Target, a flagellar FlbD family protein from Entomospira (possibly one domain of it): MIKLTLQGKLKKEFYLNPHMIESIDATGSDVVIQLLSGKSIMVSEDVEAIQMSIIAYRKEIGCFKNEE

Starting nanobody (VHH): EVQLQASGGGLVQAGGSLRLSCAASGRTISNYIMAWFRQAPGKEREFVTAITASGGYTSYTDSVKGRFTISRDNAKNTVYLEMNSLKPEDTAVYYCATLGYDSSSSIYRFDDEDYWGQGTQVTVSS

Structure prediction before any mutation:
Amino acid sequence: MIKLTLQGKLKKEFYLNPHMIESIDATGSDVVIQLLSGKSIMVSEDVEAIQMSIIAYRKEIGCFKNEE
Amino acid sequence: EVQLQASGGGLVQAGGSLRLSCAASGRTISNYIMAWFRQAPGKEREFVTAITASGGYTSYTDSVKGRFTISRDNAKNTVYLEMNSLKPEDTAVYYCATLGYDSSSSIYRFDDEDYWGQGTQVTVSS
Repeated sequence: MIKLTLQGKLKKEFYLNPHMIESIDATGSDVVIQLLSGKSIMVSEDVEAIQMSIIAYRKEIGCFKNEE
Repeated sequence: EVQLQASGGGLVQAGGSLRLSCAASGRTISNYIMAWFRQAPGKEREFVTAITASGGYTSYTDSVKGRFTISRDNAKNTVYLEMNSLKPEDTAVYYCATLGYDSSSSIYRFDDEDYWGQGTQVTVSS
């Protein structure tokens, strides 16, 4: 699980299973995580912070081969 | 497709320094997360360090913190690993790699495979 922050006035923190991420879209002013479920989540973190959180997760579980 | 060539390895005495280079070809790496891994004889390949595309974030395995520094020169399409205060335990084949898909399109896809380069041998003698 990785910890993220919902974009908005409340800045609510939540945990996300990174295996559910289909893509991260930073085209606009906000960063949007597209999930495999078809849902999307707008977060306050920048793309590189999310990428490093995913790398920290992969390091913790020891998986730097093709994730299966 | 990206091709990665690691170089700069060699034999060095304990306490010494080496600088590894990883030259990329076939594709610019300016939008990739780049990493170094190593594999000691009889051991599994292990993560050493990573750097984000902008260079704004880095991560290091605990055993190398304060001794190793990752950097990148996107204009030269090259990643570096500066190794100081080397120990016999650092003896390994060092590999550079891309972690995941190209983020240059402002879209990152989680399911992409990592790409691995050829390794360079580092041997630290006492």

The site on the target comprised a helical face (E48, Q51, M52, I54, I55, R58, K59), a strand (E22 to I24) with neighbouring P18, H19, I21 and L36, and the C-terminal stretch from G62 to E68. All structures and changes in binding were computed, not measured. Numbering is sequential along each chain and follows no antibody scheme. Each step was made on the incumbent, the best design up to that point, beginning with a nanobody that could not be placed reliably on the target.

Step 1 combined I107D and D114Y in CDR3, and computed binding stayed about level. The nanobody's position was uncertain both before and after, so no contact explained the result. Neither substitution was kept.

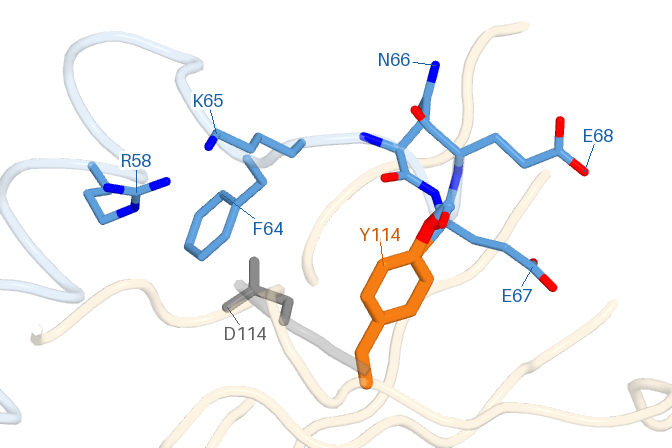
D114Y near target R58 and F64 to E68, with the old side chain in gray, the new one in orange and target residues in blue. Each close-up shows one of several predicted models, with close polar atoms joined by dashes; the text follows the consensus of the predictions, so the two can differ.

Step 2, R109L with D114N in CDR3, left predicted binding essentially unchanged. Removing these opposite charges did not settle the nanobody on the target, and the starting design remained the incumbent.

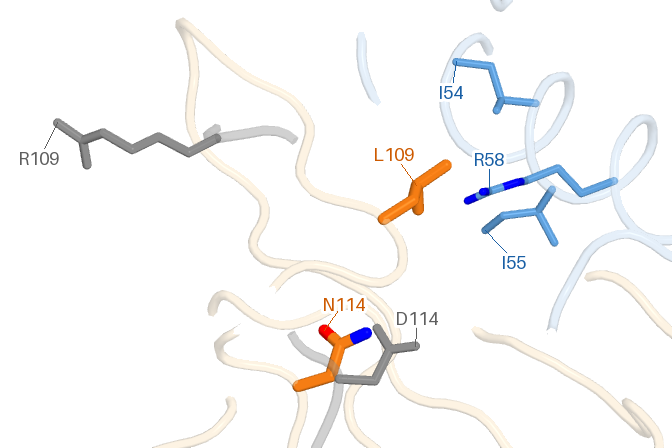
R109L and D114N near target I54, I55 and R58, with the old binder laid onto the new pose.

Step 3 introduced T52Y in CDR2, a predicted loss that was discarded. The aromatic ring may have been too bulky for this position, although neither model was reliable enough to show it.

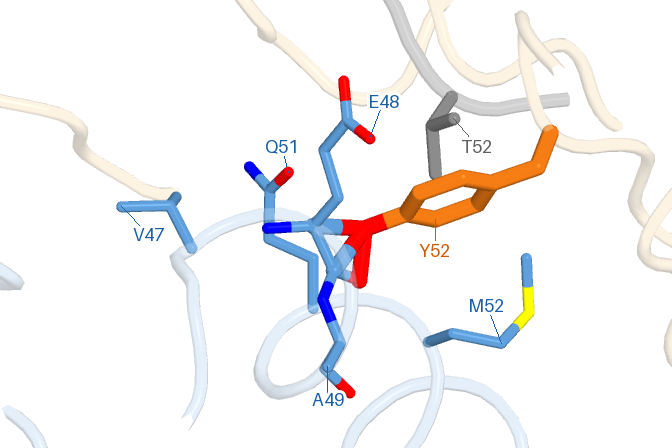
T52Y beside target E48, Q51 and M52.

Step 4 made Y57K in CDR2, and computed binding went up. The nanobody now adopted a well-defined pose, with K57 lying against target E48 and M52. Lysine plausibly suited this spot because its methylene groups can rest on methionine while its charge complements an acidic neighbourhood, though no salt bridge was seen. Y57K was carried forward.

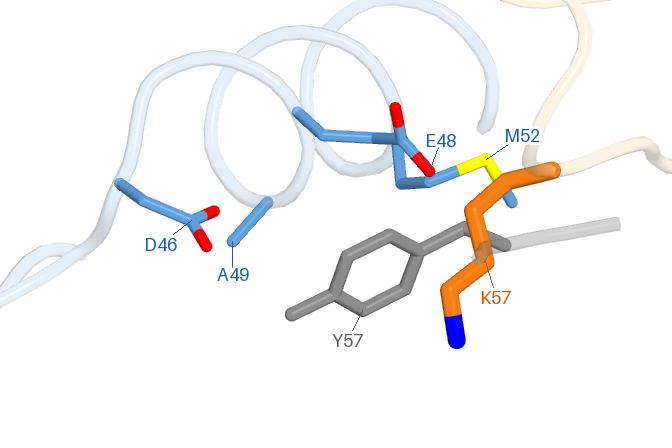
Y57K beside target D46, E48 and M52.

With S54T and K57R in CDR2 and D114E in CDR3, step 5 sent computed binding down. In the incumbent, S54 hydrogen-bonded to target E48, K57 lay against E48 and M52, and D114 formed a salt bridge with target R58. Each exchange preserved chemistry but added size, and the pose became uncertain, suggesting that shape mattered at one or more of these positions. None was retained.

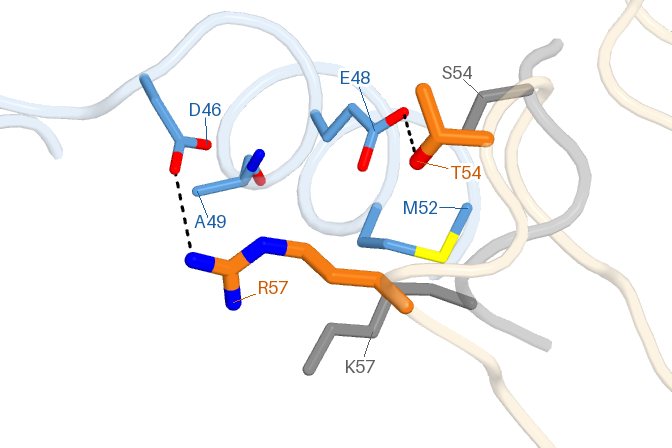
K57R and S54T near target D46, E48 and M52.

Step 6, R109F alone in CDR3, gave a large predicted loss and was rejected. R109 had formed a salt bridge with target E22, which phenylalanine cannot do, and the variant had no dependable placement. This incumbent's pose probably relied on that charge pair.

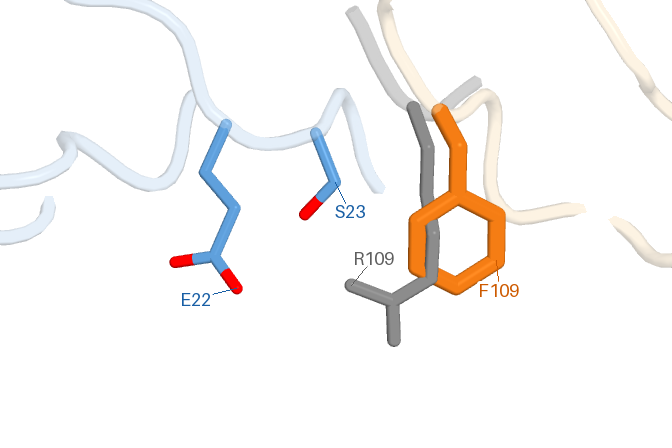
R109F beside target E22 and S23.

Step 7 replaced three acidic CDR3 residues through D111P, E113R and D114L, for a predicted gain. D111 and E113 had made no steady contact, whereas P111 grazed target H19 and R113 grazed target E67. L114 exchanged the aspartate's salt bridge for packing against target R58 and E67, whose side chains have nonpolar stems.

Elsewhere in the loop, S106 and I107 let go of target T27 and D25, and R109 lost its bridge to E22. CDR3 thus appeared to have repositioned, and no single substitution could be credited. All three entered the incumbent.

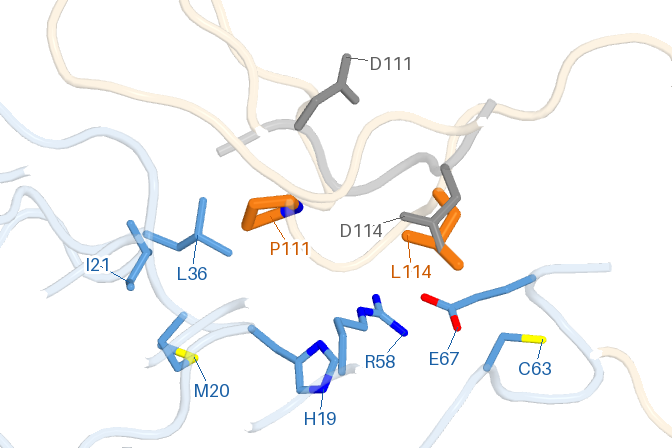
D114L and D111P among target H19, I21, R58, C63 and E67.

Step 8 paired R109F with D112A in CDR3, and computed binding rose. R109 by now had no steady partner, while F109 rested against target E22 and S23. D112 had only brushed target H19, R58 and E67; the smaller, neutral A112 nestled against P18 and H19 and hydrogen-bonded to R58 through its backbone. The contrast with step 6 suggested that arginine became dispensable once its salt bridge was gone, although the gain could have come from either substitution. Both were kept.

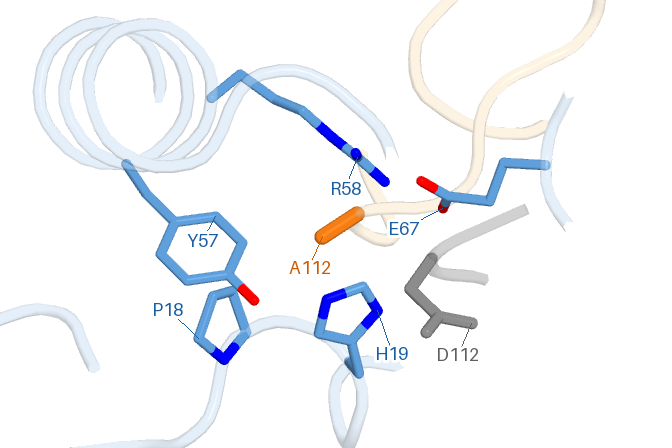
D112A among target P18, H19, R58 and E67.

Step 9, S106T with F110Y in CDR3, made no appreciable difference to predicted binding. Residue 106 stayed in marginal contact with target T27. F110 had leaned on target I24 and Q51, whereas Y110 leaned on I54 and made a main-chain hydrogen bond with E22, apparently an even trade. The incumbent stood.

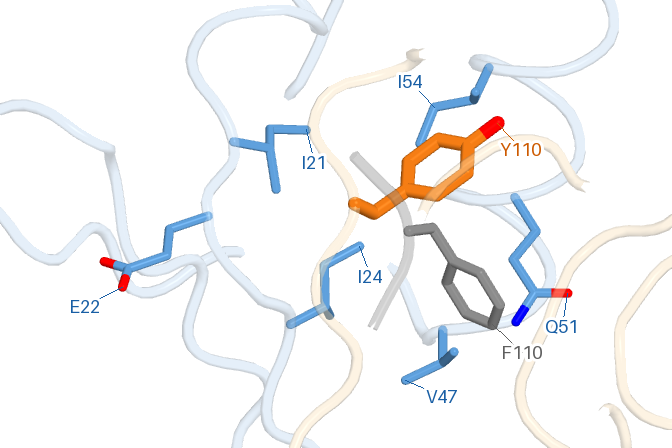
F110Y among target E22, I24, Q51 and I54.

Step 10 made T58Y in CDR2, and computed binding fell sharply. Threonine and tyrosine each only skimmed target M52, so the contacts did not explain the drop. The substitution was set aside.

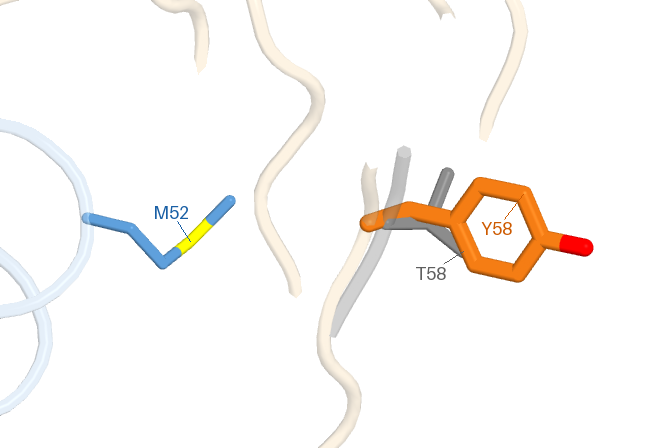
T58Y beside target M52, with the old binder laid onto the new pose.

Step 11 joined I33K in CDR1 to R113Q in CDR3, with a large predicted loss. I33 had sat against target Q51, I54 and I55, while R113 had only a glancing contact with target R58. The variant's pose was unreliable. Placing a charge on the isoleucine patch seemed the likelier cause, though it was not isolated. Both substitutions were dropped.

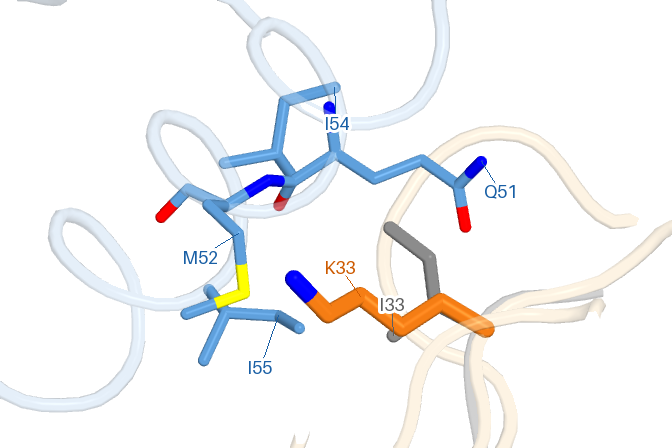
I33K near target Q51, I54 and I55, with the variant laid onto the earlier design's pose.

In step 12, K57R in CDR2 and L99I in CDR3 drove computed binding far down. K57 had contacted target E48 and M52, and L99 had lain along target R58; the variant could not be placed with confidence and was discarded. Either arginine's broader head or isoleucine's branching near the backbone might have spoiled the fit. As in step 5, K57R was not tested alone.

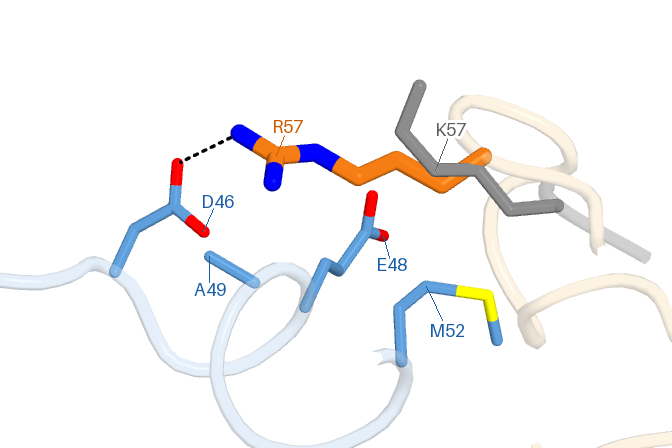
K57R beside target D46, E48 and M52.

Step 13, F110L with L114Q in CDR3, produced a large predicted loss and was not kept. F110 had pressed against target I24 and Q51, and L114 against target R58 and C63. Removing the ring and making the leucine polar presumably eroded this nonpolar packing, and no trustworthy pose remained.

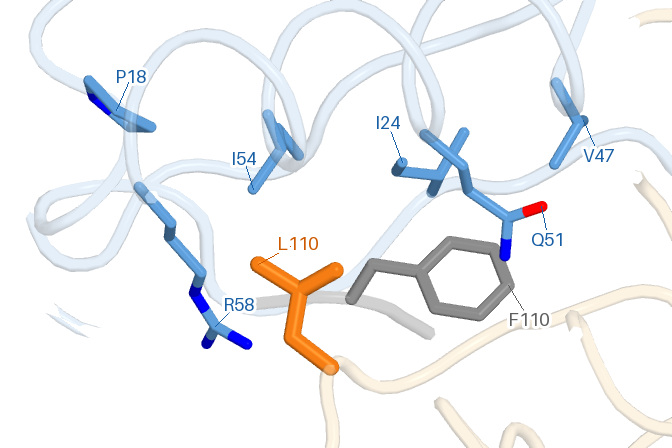
F110L among target I24, Q51 and I54.

Step 14 introduced T52E in CDR2 and P111E in CDR3, and computed binding dropped steeply. T52 had hydrogen-bonded to target E48 while fitting against E48, Q51 and M52, and P111 had lightly touched target P18 and I21. A glutamate at 52 would be expected to repel E48, and losing proline may have loosened CDR3. The variant lacked a settled pose and was rejected.

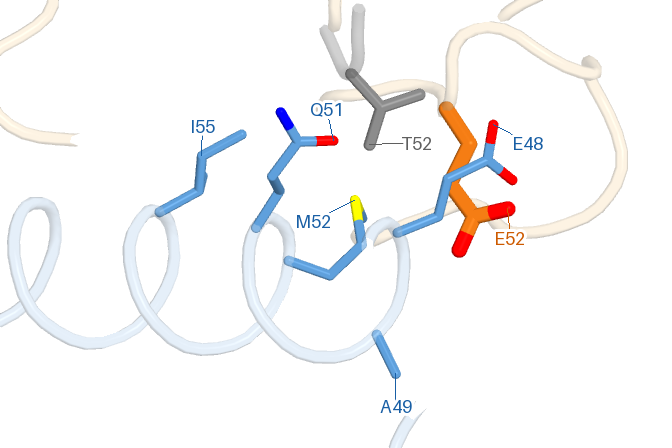
T52E beside target E48, Q51 and M52.

Step 15 tested I33P alone in CDR1, and the predicted loss was large. The pose became uncertain without the isoleucine that had covered target Q51, I54 and I55. Proline reaches less far and constrains the backbone, and either property could have been responsible. I33 was retained.

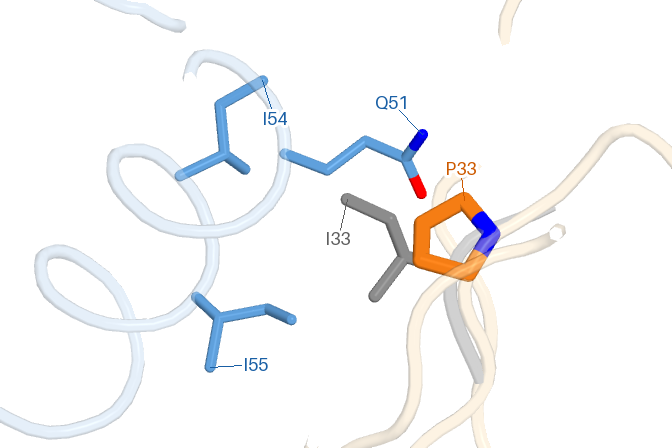
I33P near target Q51, I54 and I55, with the variant laid onto the earlier design's pose.

Step 16 combined T58Y in CDR2 with Y108R in CDR3, and computed binding went up. Y108 had made a main-chain hydrogen bond with target I24 and contacted V47; R108 instead lay against target E22 and formed a salt bridge with it. F109 gained a main-chain hydrogen bond with E22, framework F37 met target C63, and framework R45 gained a backbone hydrogen bond to target E68.

Y58 still only skimmed target M52, and T58Y alone had been a large predicted loss on the same incumbent. R108 therefore probably drove the gain, although it was never tested separately. Both substitutions were carried forward.

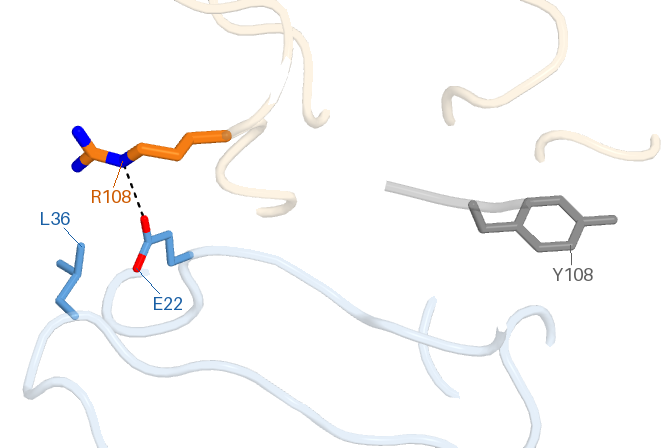
Y108R near target E22 and L36, with the old binder laid onto the new pose.

Step 17 made I33L in CDR1, K57S in CDR2 and F109R in CDR3, and computed binding went down markedly. I33 had engaged target Q51, I54 and I55, K57 had met E48 and M52, and F109 had held the target strand at E22 and S23. With helix and strand contacts altered together and no reliable pose, the loss could not be apportioned. The incumbent was unchanged.

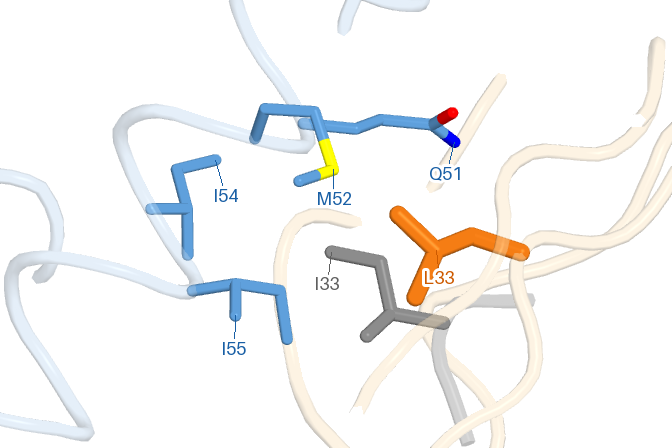
I33L near target Q51, I54 and I55.

The best design overall came from step 16 and carried Y57K, T58Y, Y108R, R109F, D111P, D112A, E113R and D114L. It showed a large predicted gain over the start and a confidently modelled interface.

Final nanobody: EVQLQASGGGLVQAGGSLRLSCAASGRTISNYIMAWFRQAPGKEREFVTAITASGGKYSYTDSVKGRFTISRDNAKNTVYLEMNSLKPEDTAVYYCATLGYDSSSSIRFFPARLYWGQGTQVTVSS

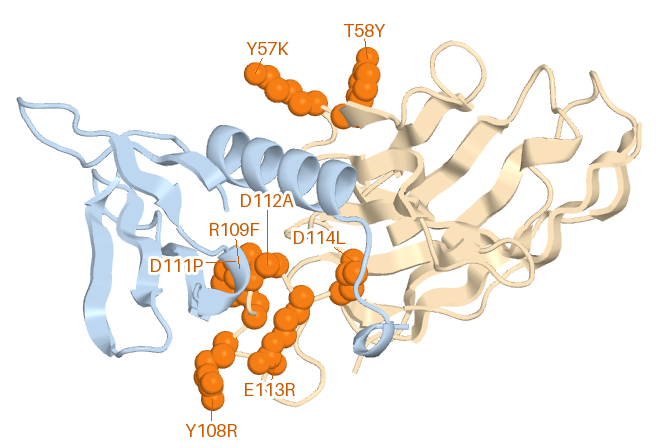
The final complex, with the target in pale blue, the binder in pale orange and side chains that differ from the start as orange spheres.

On the target's helical face, the predictions favored isoleucine at binder position 33 against I54 and I55, small hydroxyl residues at 52 and 54 to hydrogen-bond with E48, and lysine at 57 across E48 and M52. At the target strand, they favored a CDR3 arginine paired with E22, finally at 108, followed by aromatic residues at 109 and 110 whose backbones also bonded to E22. Compact P111 and A112 fitted the target surface around P18, H19 and I21, while leucines at 99 and 114 lay against target R58. The unchanged framework also took part, with F47 on target I55, R58 and K59, and F37, Q39, R45 and W116 on the C-terminal stretch.

The predictions disfavored proline at binder position 33, tyrosine at 52, and removing an arginine while it bridged to target E22. Less certainly, because they came in combinations, they also disfavored lysine or leucine at 33, glutamate at 52 or 111, arginine or serine at 57, a non-aromatic residue at 110 and glutamine at 114. Even conservative substitutions accompanied predicted losses, and the same substitution could fare differently once the residues around it had changed.